Student: How does a binder grip a surface crowded with carboxylates, with only scattered greasy side chains between them? That is the problem on TsaE, a tRNA threonylcarbamoyladenosine biosynthesis protein from Bacteroidota.

The target sequence is: MHYTITKENIHSVAKEVLQQLTQYKVWAFYAAMGSGKTTFIHALCDVMGVSDAVGSPTFSIINEYKAADGSVVYHLDLYRIKDEEEAIQAGVEDVLYSGDLCFVEWPEKIPDLFPAATVQLSIDVVDSTTRRLTVKVPS

The starting minibinder is: MSKKPRYTKEQLKRRRRYRELIPELFPPQMSLEEFERISFEEFLRRAARTELGRGLSEEVLREVFALAKEAFARRAARRQ

Folding the sequences together gives this model.
Amino acid sequence: MHYTITKENIHSVAKEVLQQLTQYKVWAFYAAMGSGKTTFIHALCDVMGVSDAVGSPTFSIINEYKAADGSVVYHLDLYRIKDEEEAIQAGVEDVLYSGDLCFVEWPEKIPDLFPAATVQLSIDVVDSTTRRLTVKVPS
Amino acid sequence: MSKKPRYTKEQLKRRRRYRELIPELFPPQMSLEEFERISFEEFLRRAARTELGRGLSEEVLREVFALAKEAFARRAARRQ
């Protein structure tokens, strides 16, 4: 699946992606620094009605939020994780298998920890106002 | 170094396989207190009542149980 993301349509794209991927709990975001992955994750949280301030700076690897329907949403930022062993000790693996929705940044830090039912979301820069989202569902 | 060896790639793949068995063999809402009361023998009896558990060897069930104990302990520590 492919989507074009602009500032004008980002919430519409986020809503459609949430509707298309309802059966998948772990979403791994492959994108370079500055590509807009965090901006898109914020849009996903907005559509889900997350009441906490999703843009606030944080040093936590695991961030837990509650959506409007009462469900739990995790935002995992693995930038500072060195390897899978550190991720396991920090509780990342436990969150990935919790059954709750997880948005994972820097998934390449833990290639061997993901459940088989993990969705891969790639964000590429097209130009200054446009991104390309590619969604690859597990076989 | 006196620390446990780092995980090999094959150990991580086996771990992933067994992690996927945990929600099938333990309710996701089970508290740490509830889990701590479950002995391995009780876990075996519970597994034997399921089709999935009857298809798994005691050796595999022991590894899954040990992994689940790790996971529950970390969940409790993270919520503190």

Tutor: Charges can pair, while nonpolar groups shelter one another from water. Here the binder's helix 1 runs along target E84, I88, E93, Y97 and D112, and helix 4 reaches target D94. All structures and outcomes here are predicted, not measured.

Student: Mutations are in the binder, and the partners I name are the target's. What about R16K, R19Y and Q29R? R16 grazes Y97, D112 and F114, R19 pairs with E93 and D94 beside Y97, and Q29 has no stable partner.

Tutor: Computed binding goes up, making this the baseline. K16 hydrogen-bonds to the F114 backbone, Y19 lies against E93, D94 and Y97, and binder R79 gains a salt bridge to E64. Ring packing may compensate for lost charge pairs, though no mutation is isolated.

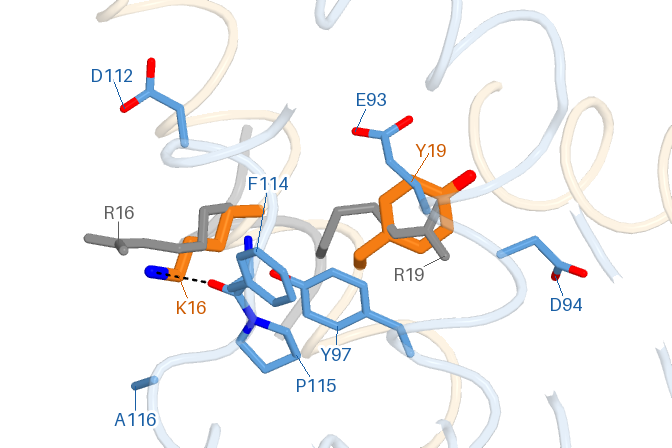
R19Y and R16K near target E93, D94, Y97 and F114, with old side chains gray, new ones orange and target residues blue. Dashes in these pictures mark polar contacts in a single prediction; the discussion ignores those that don't recur across predictions.

Student: And Y19R, E20R, P23N and M30L? Y19 covers E93, D94 and Y97, E20 leans on Y97, and the others make no lasting contact.

Tutor: Predicted affinity decreases sharply, and no reliable pose emerges. Losing the ring may matter, but any of the four could contribute.

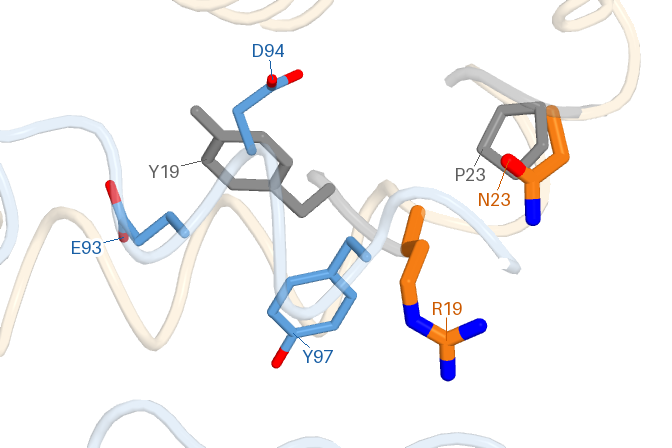
Y19R and P23N, overlaid on the earlier pose, with target E93, D94 and Y97.

Student: What about L12A alone? L12 rests against D112.

Tutor: It underperforms in silico, with uncertain placement. Alanine is probably too short to fill leucine's space.

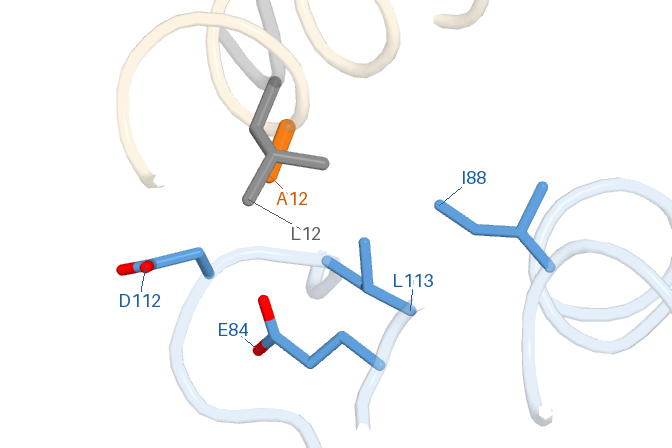
L12A with target E84, I88, D112 and L113.

Student: Take K4H, K16L and E20Y. K4 brushes E85, K16 bonds to the F114 backbone and touches P115, and E20 meets Y97.

Tutor: That mutant falls far behind in the prediction, without a dependable pose. Leucine cannot donate lysine's hydrogen bond, which is one possible cause.

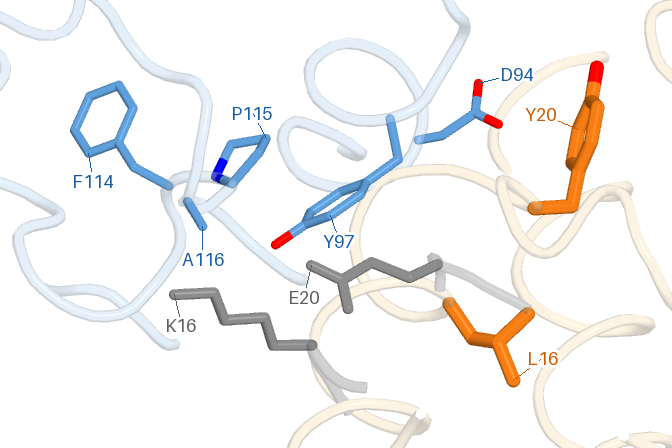
K16L and E20Y, overlaid on the earlier pose, with target Y97, F114 and P115.

Student: Suppose E20M alone changes that neighbor of Y97?

Tutor: Predicted affinity increases, and the baseline takes M20. It still touches Y97, while Y19 gains a hydrogen bond to D94 and binder R78 loses its salt bridge there. Methionine plausibly suits the ring and removes a negative charge from an acidic neighborhood.

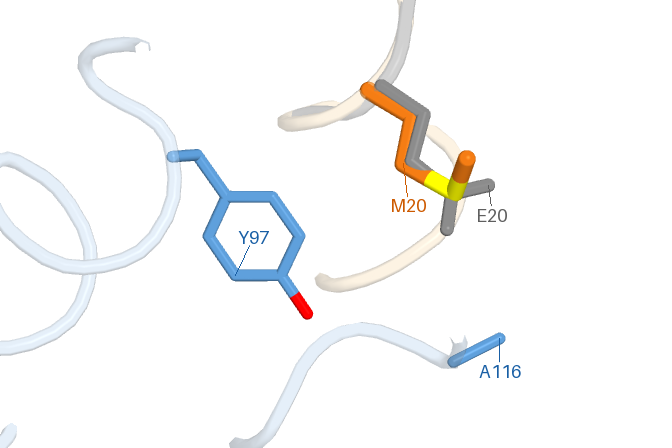
E20M with target Y97 and A116.

Student: How about K9D, R15K and M20F? K9 touches D112, R15 pairs with E93, and M20 sits on Y97.

Tutor: The combination is computed to be very unfavorable, with no credible pose. Aspartate could repel D112, lysine has less reach than arginine, and phenylalanine is stiffer than methionine; their effects cannot be separated.

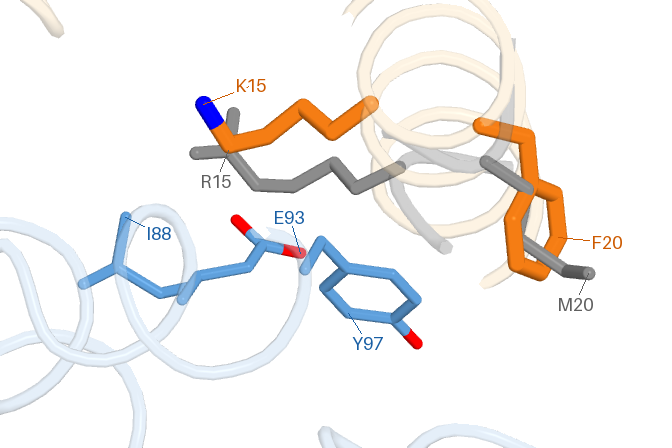
R15K and M20F with target I88, E93 and Y97.

Student: And L12M with R29H? L12 contacts D112, and R29 now forms a salt bridge with D100.

Tutor: Computed binding goes down steeply, leaving the pose unresolved. A short, mostly neutral histidine would struggle to keep that bridge, though M12 may also fit poorly.

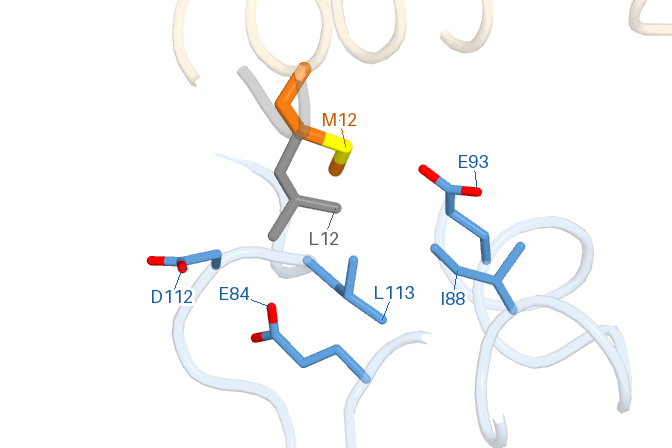
L12M with target E84, I88, E93, D112 and L113.

Student: In helix 4, what of R74Y, R78M and R79Q? R74 touches G91 and pairs with D94, R78 lies on I62, and R79 pairs with E64.

Tutor: The mutant badly underperforms in silico and has no trustworthy pose. Stripping three positive charges likely weakens attraction to this acidic face.

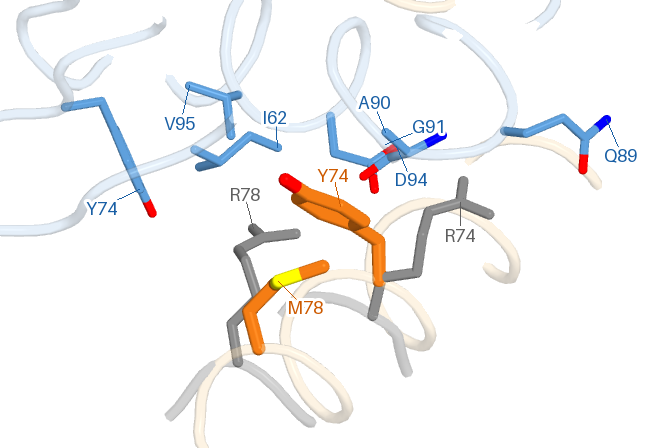
R74Y and R78M, overlaid on the earlier pose, with target I62, G91 and D94.

Student: What about E10A and F43M? Neither old residue holds a contact with the target.

Tutor: They come out far ahead in the prediction and join the baseline. Neither new residue engages the target, so contacts don't explain it. Alanine might stabilize helix 1, or methionine might improve internal packing.

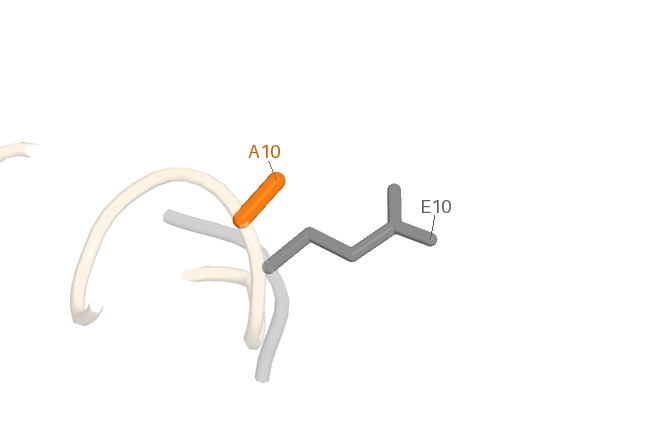
E10A, with no target residue near enough to draw.

Student: R15H changes the residue salt-bridged to E93. How does it fare?

Tutor: Predicted affinity decreases greatly. H15 keeps only a hydrogen bond to E93, while binder K9 and K16 lose contacts around D112 and L113. Arginine's charge and length seem to help seat the helix.

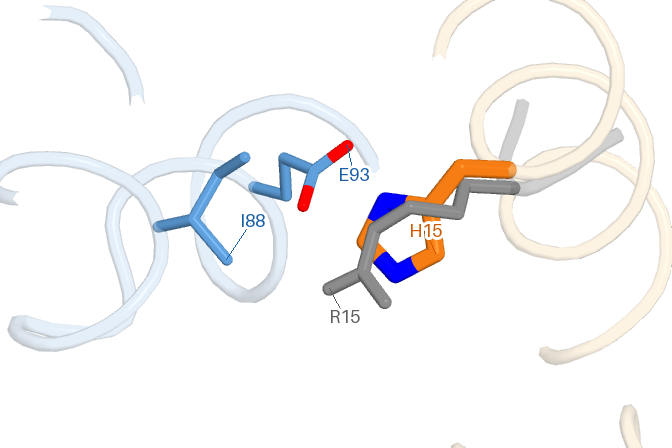
R15H with target I88 and E93.

Student: And P5S with R75Y? P5 skims E85, and R75 has no regular partner.

Tutor: Computed binding goes down. S5 drifts off E85, Y75 only grazes E64 and Y74, and R29 gains contact with V72. Proline may have usefully stiffened its loop.

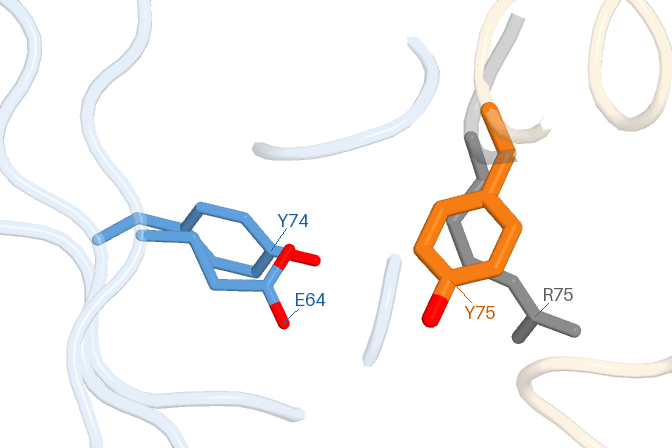
R75Y with target E64 and Y74.

Student: What if R75Y comes with Q11D, R17M and P23A? Of the old residues, only P23 reaches the target, brushing Y97.

Tutor: This mutant outperforms in silico and becomes the baseline. Y75 hydrogen-bonds to E64, R29 adds V72, A23 still brushes Y97, and D11 and M17 stay clear. The new bond may help, as may removing a helix proline, but tyrosine also appeared in the previous mutant, so context seems to matter.

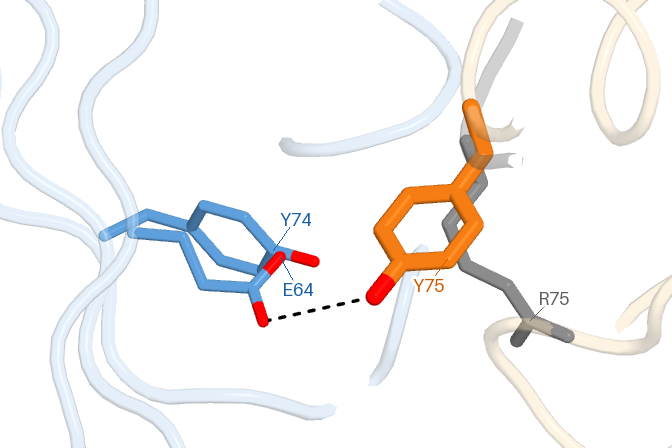
R75Y with target E64 and Y74.

Student: A71 nestles against D94. What does A71G do?

Tutor: It is computed to be strongly unfavorable. G71 scarcely reaches D94. The methyl group probably fills a tight gap, and glycine also tends to loosen helices.

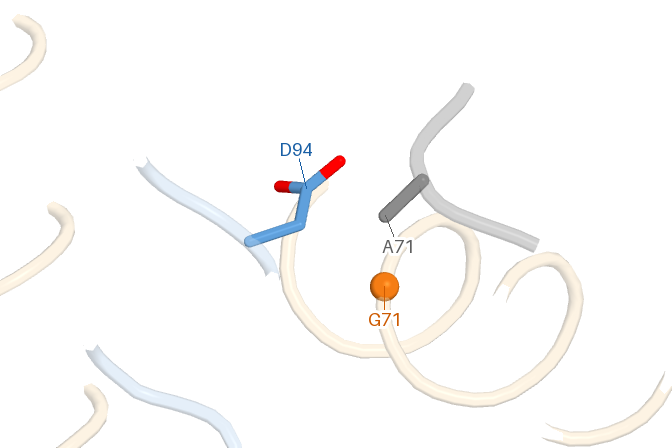
A71G with target D94.

Student: And A71E at that D94 contact, with K9R? K9 now has a salt bridge to D112.

Tutor: The pair lands far behind in the prediction, with no settled pose. Glutamate could crowd and repel D94, although R9 may share the blame.

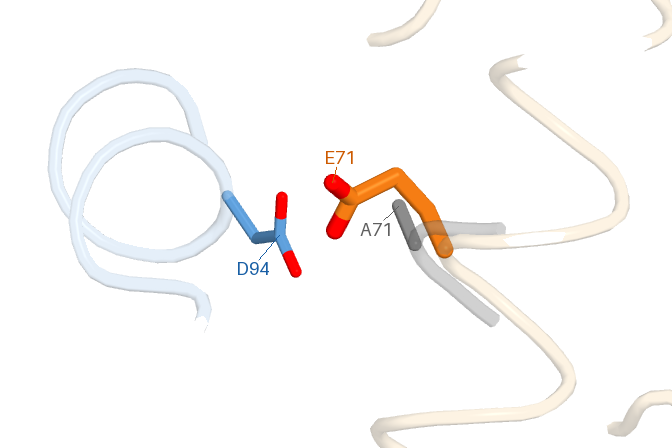
A71E, overlaid on the earlier pose, with target D94.

Student: What about R29L? R29 lies on V72 and pairs with D100.

Tutor: Computed binding goes down markedly. L29 keeps neither contact, suggesting that this loop needs a long, positive side chain.

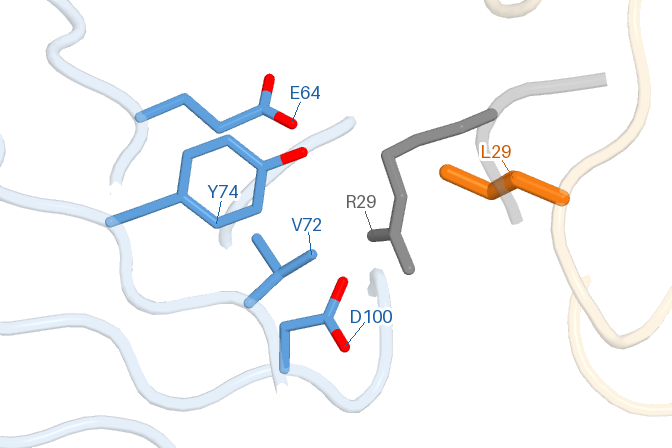
R29L with target E64, V72, Y74 and D100.

Student: Consider Y19R with R74S. Y19 spans E93, D94 and Y97 and hydrogen-bonds to D94, which R74 also pairs with.

Tutor: Predicted affinity decreases substantially. R19 forms salt bridges to E93 and D94, and S74 hydrogen-bonds to D94. Binder Y75 and R78 gain contacts, but L12 loses L113, and K16 loses Y97 and the D112 backbone. The new charge pairs apparently cannot offset the altered fit.

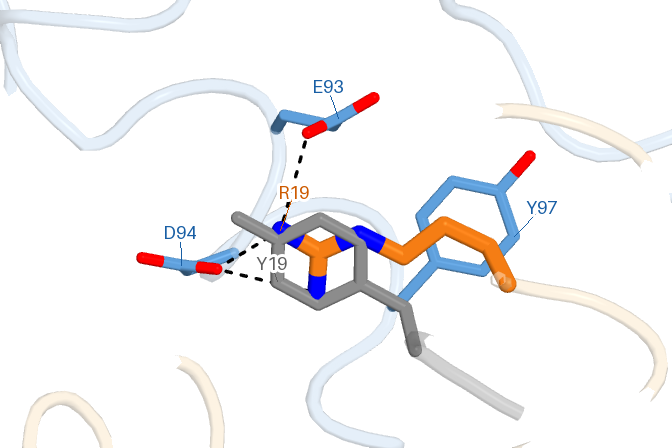
Y19R with target E93, D94 and Y97.

Student: And K4R, P5N and R74N? K4 and P5 graze E85, while R74 has its bridge to D94.

Tutor: In silico, it underperforms by a wide margin. R4 and N5 still graze E85, and N74 hydrogen-bonds to D94. Binder Y75 gains D94 and S98, but K16 and M20 leave Y97, and Y19 loses its hydrogen bond. As with serine, a short neutral residue at 74 may let the interface shift.

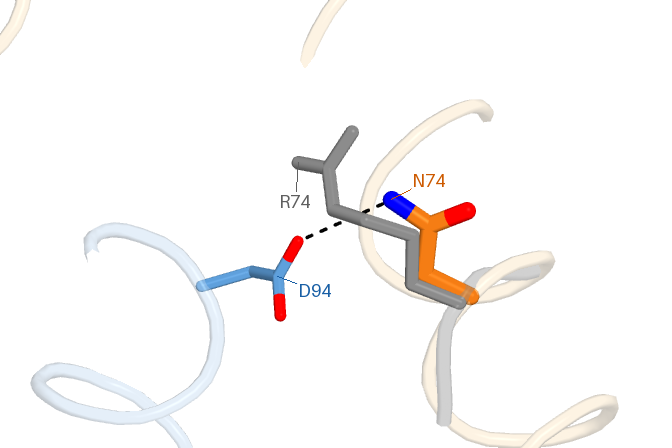
R74N with target D94, the old binder overlaid on the new pose.

Student: Which design is best overall?

Tutor: The one carrying E10A, Q11D, R16K, R17M, R19Y, E20M, P23A, Q29R, F43M and R75Y. It comes out far ahead of the start in the prediction, with a confidently modelled interface.

Its sequence is: MSKKPRYTKADLKRRKMYYMLIAELFPPRMSLEEFERISFEEMLRRAARTELGRGLSEEVLREVFALAKEAFARYAARRQ

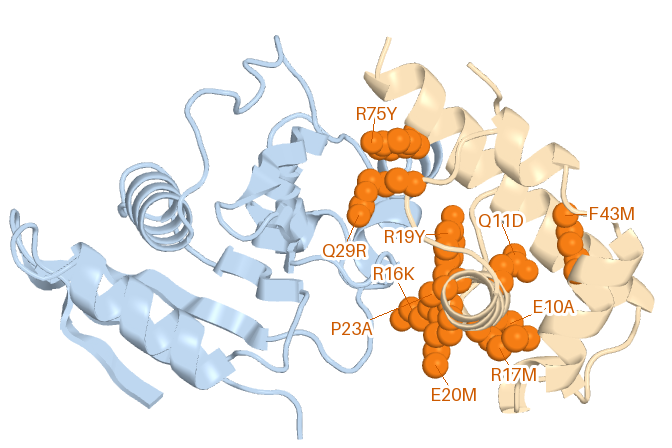
The final complex, with the target pale blue, the binder pale orange and side chains changed from the start as orange spheres.

Student: So what does this target want?

Tutor: The predictions favor long, positive side chains facing its acids: binder K9 at D112, R15 at E93, R29 at D100, R74 at D94 and R79 at E64. Single mutations support R15 and R29 most directly.

They also favor close packing between the charges: binder L12 against D112 and L113, flexible M20 on Y97, and small A71 against D94. Binder K16 supplies backbone hydrogen bonds, Y19 lays a ring across E93, D94 and Y97, and Y75 offers a hydroxyl to E64.

They argue against trimming binder positions 12 or 71, neutralizing those arginines and, less certainly, putting acids opposite target acids. Positions away from the interface deserve attention too, since E10A with F43M brings the largest predicted gain.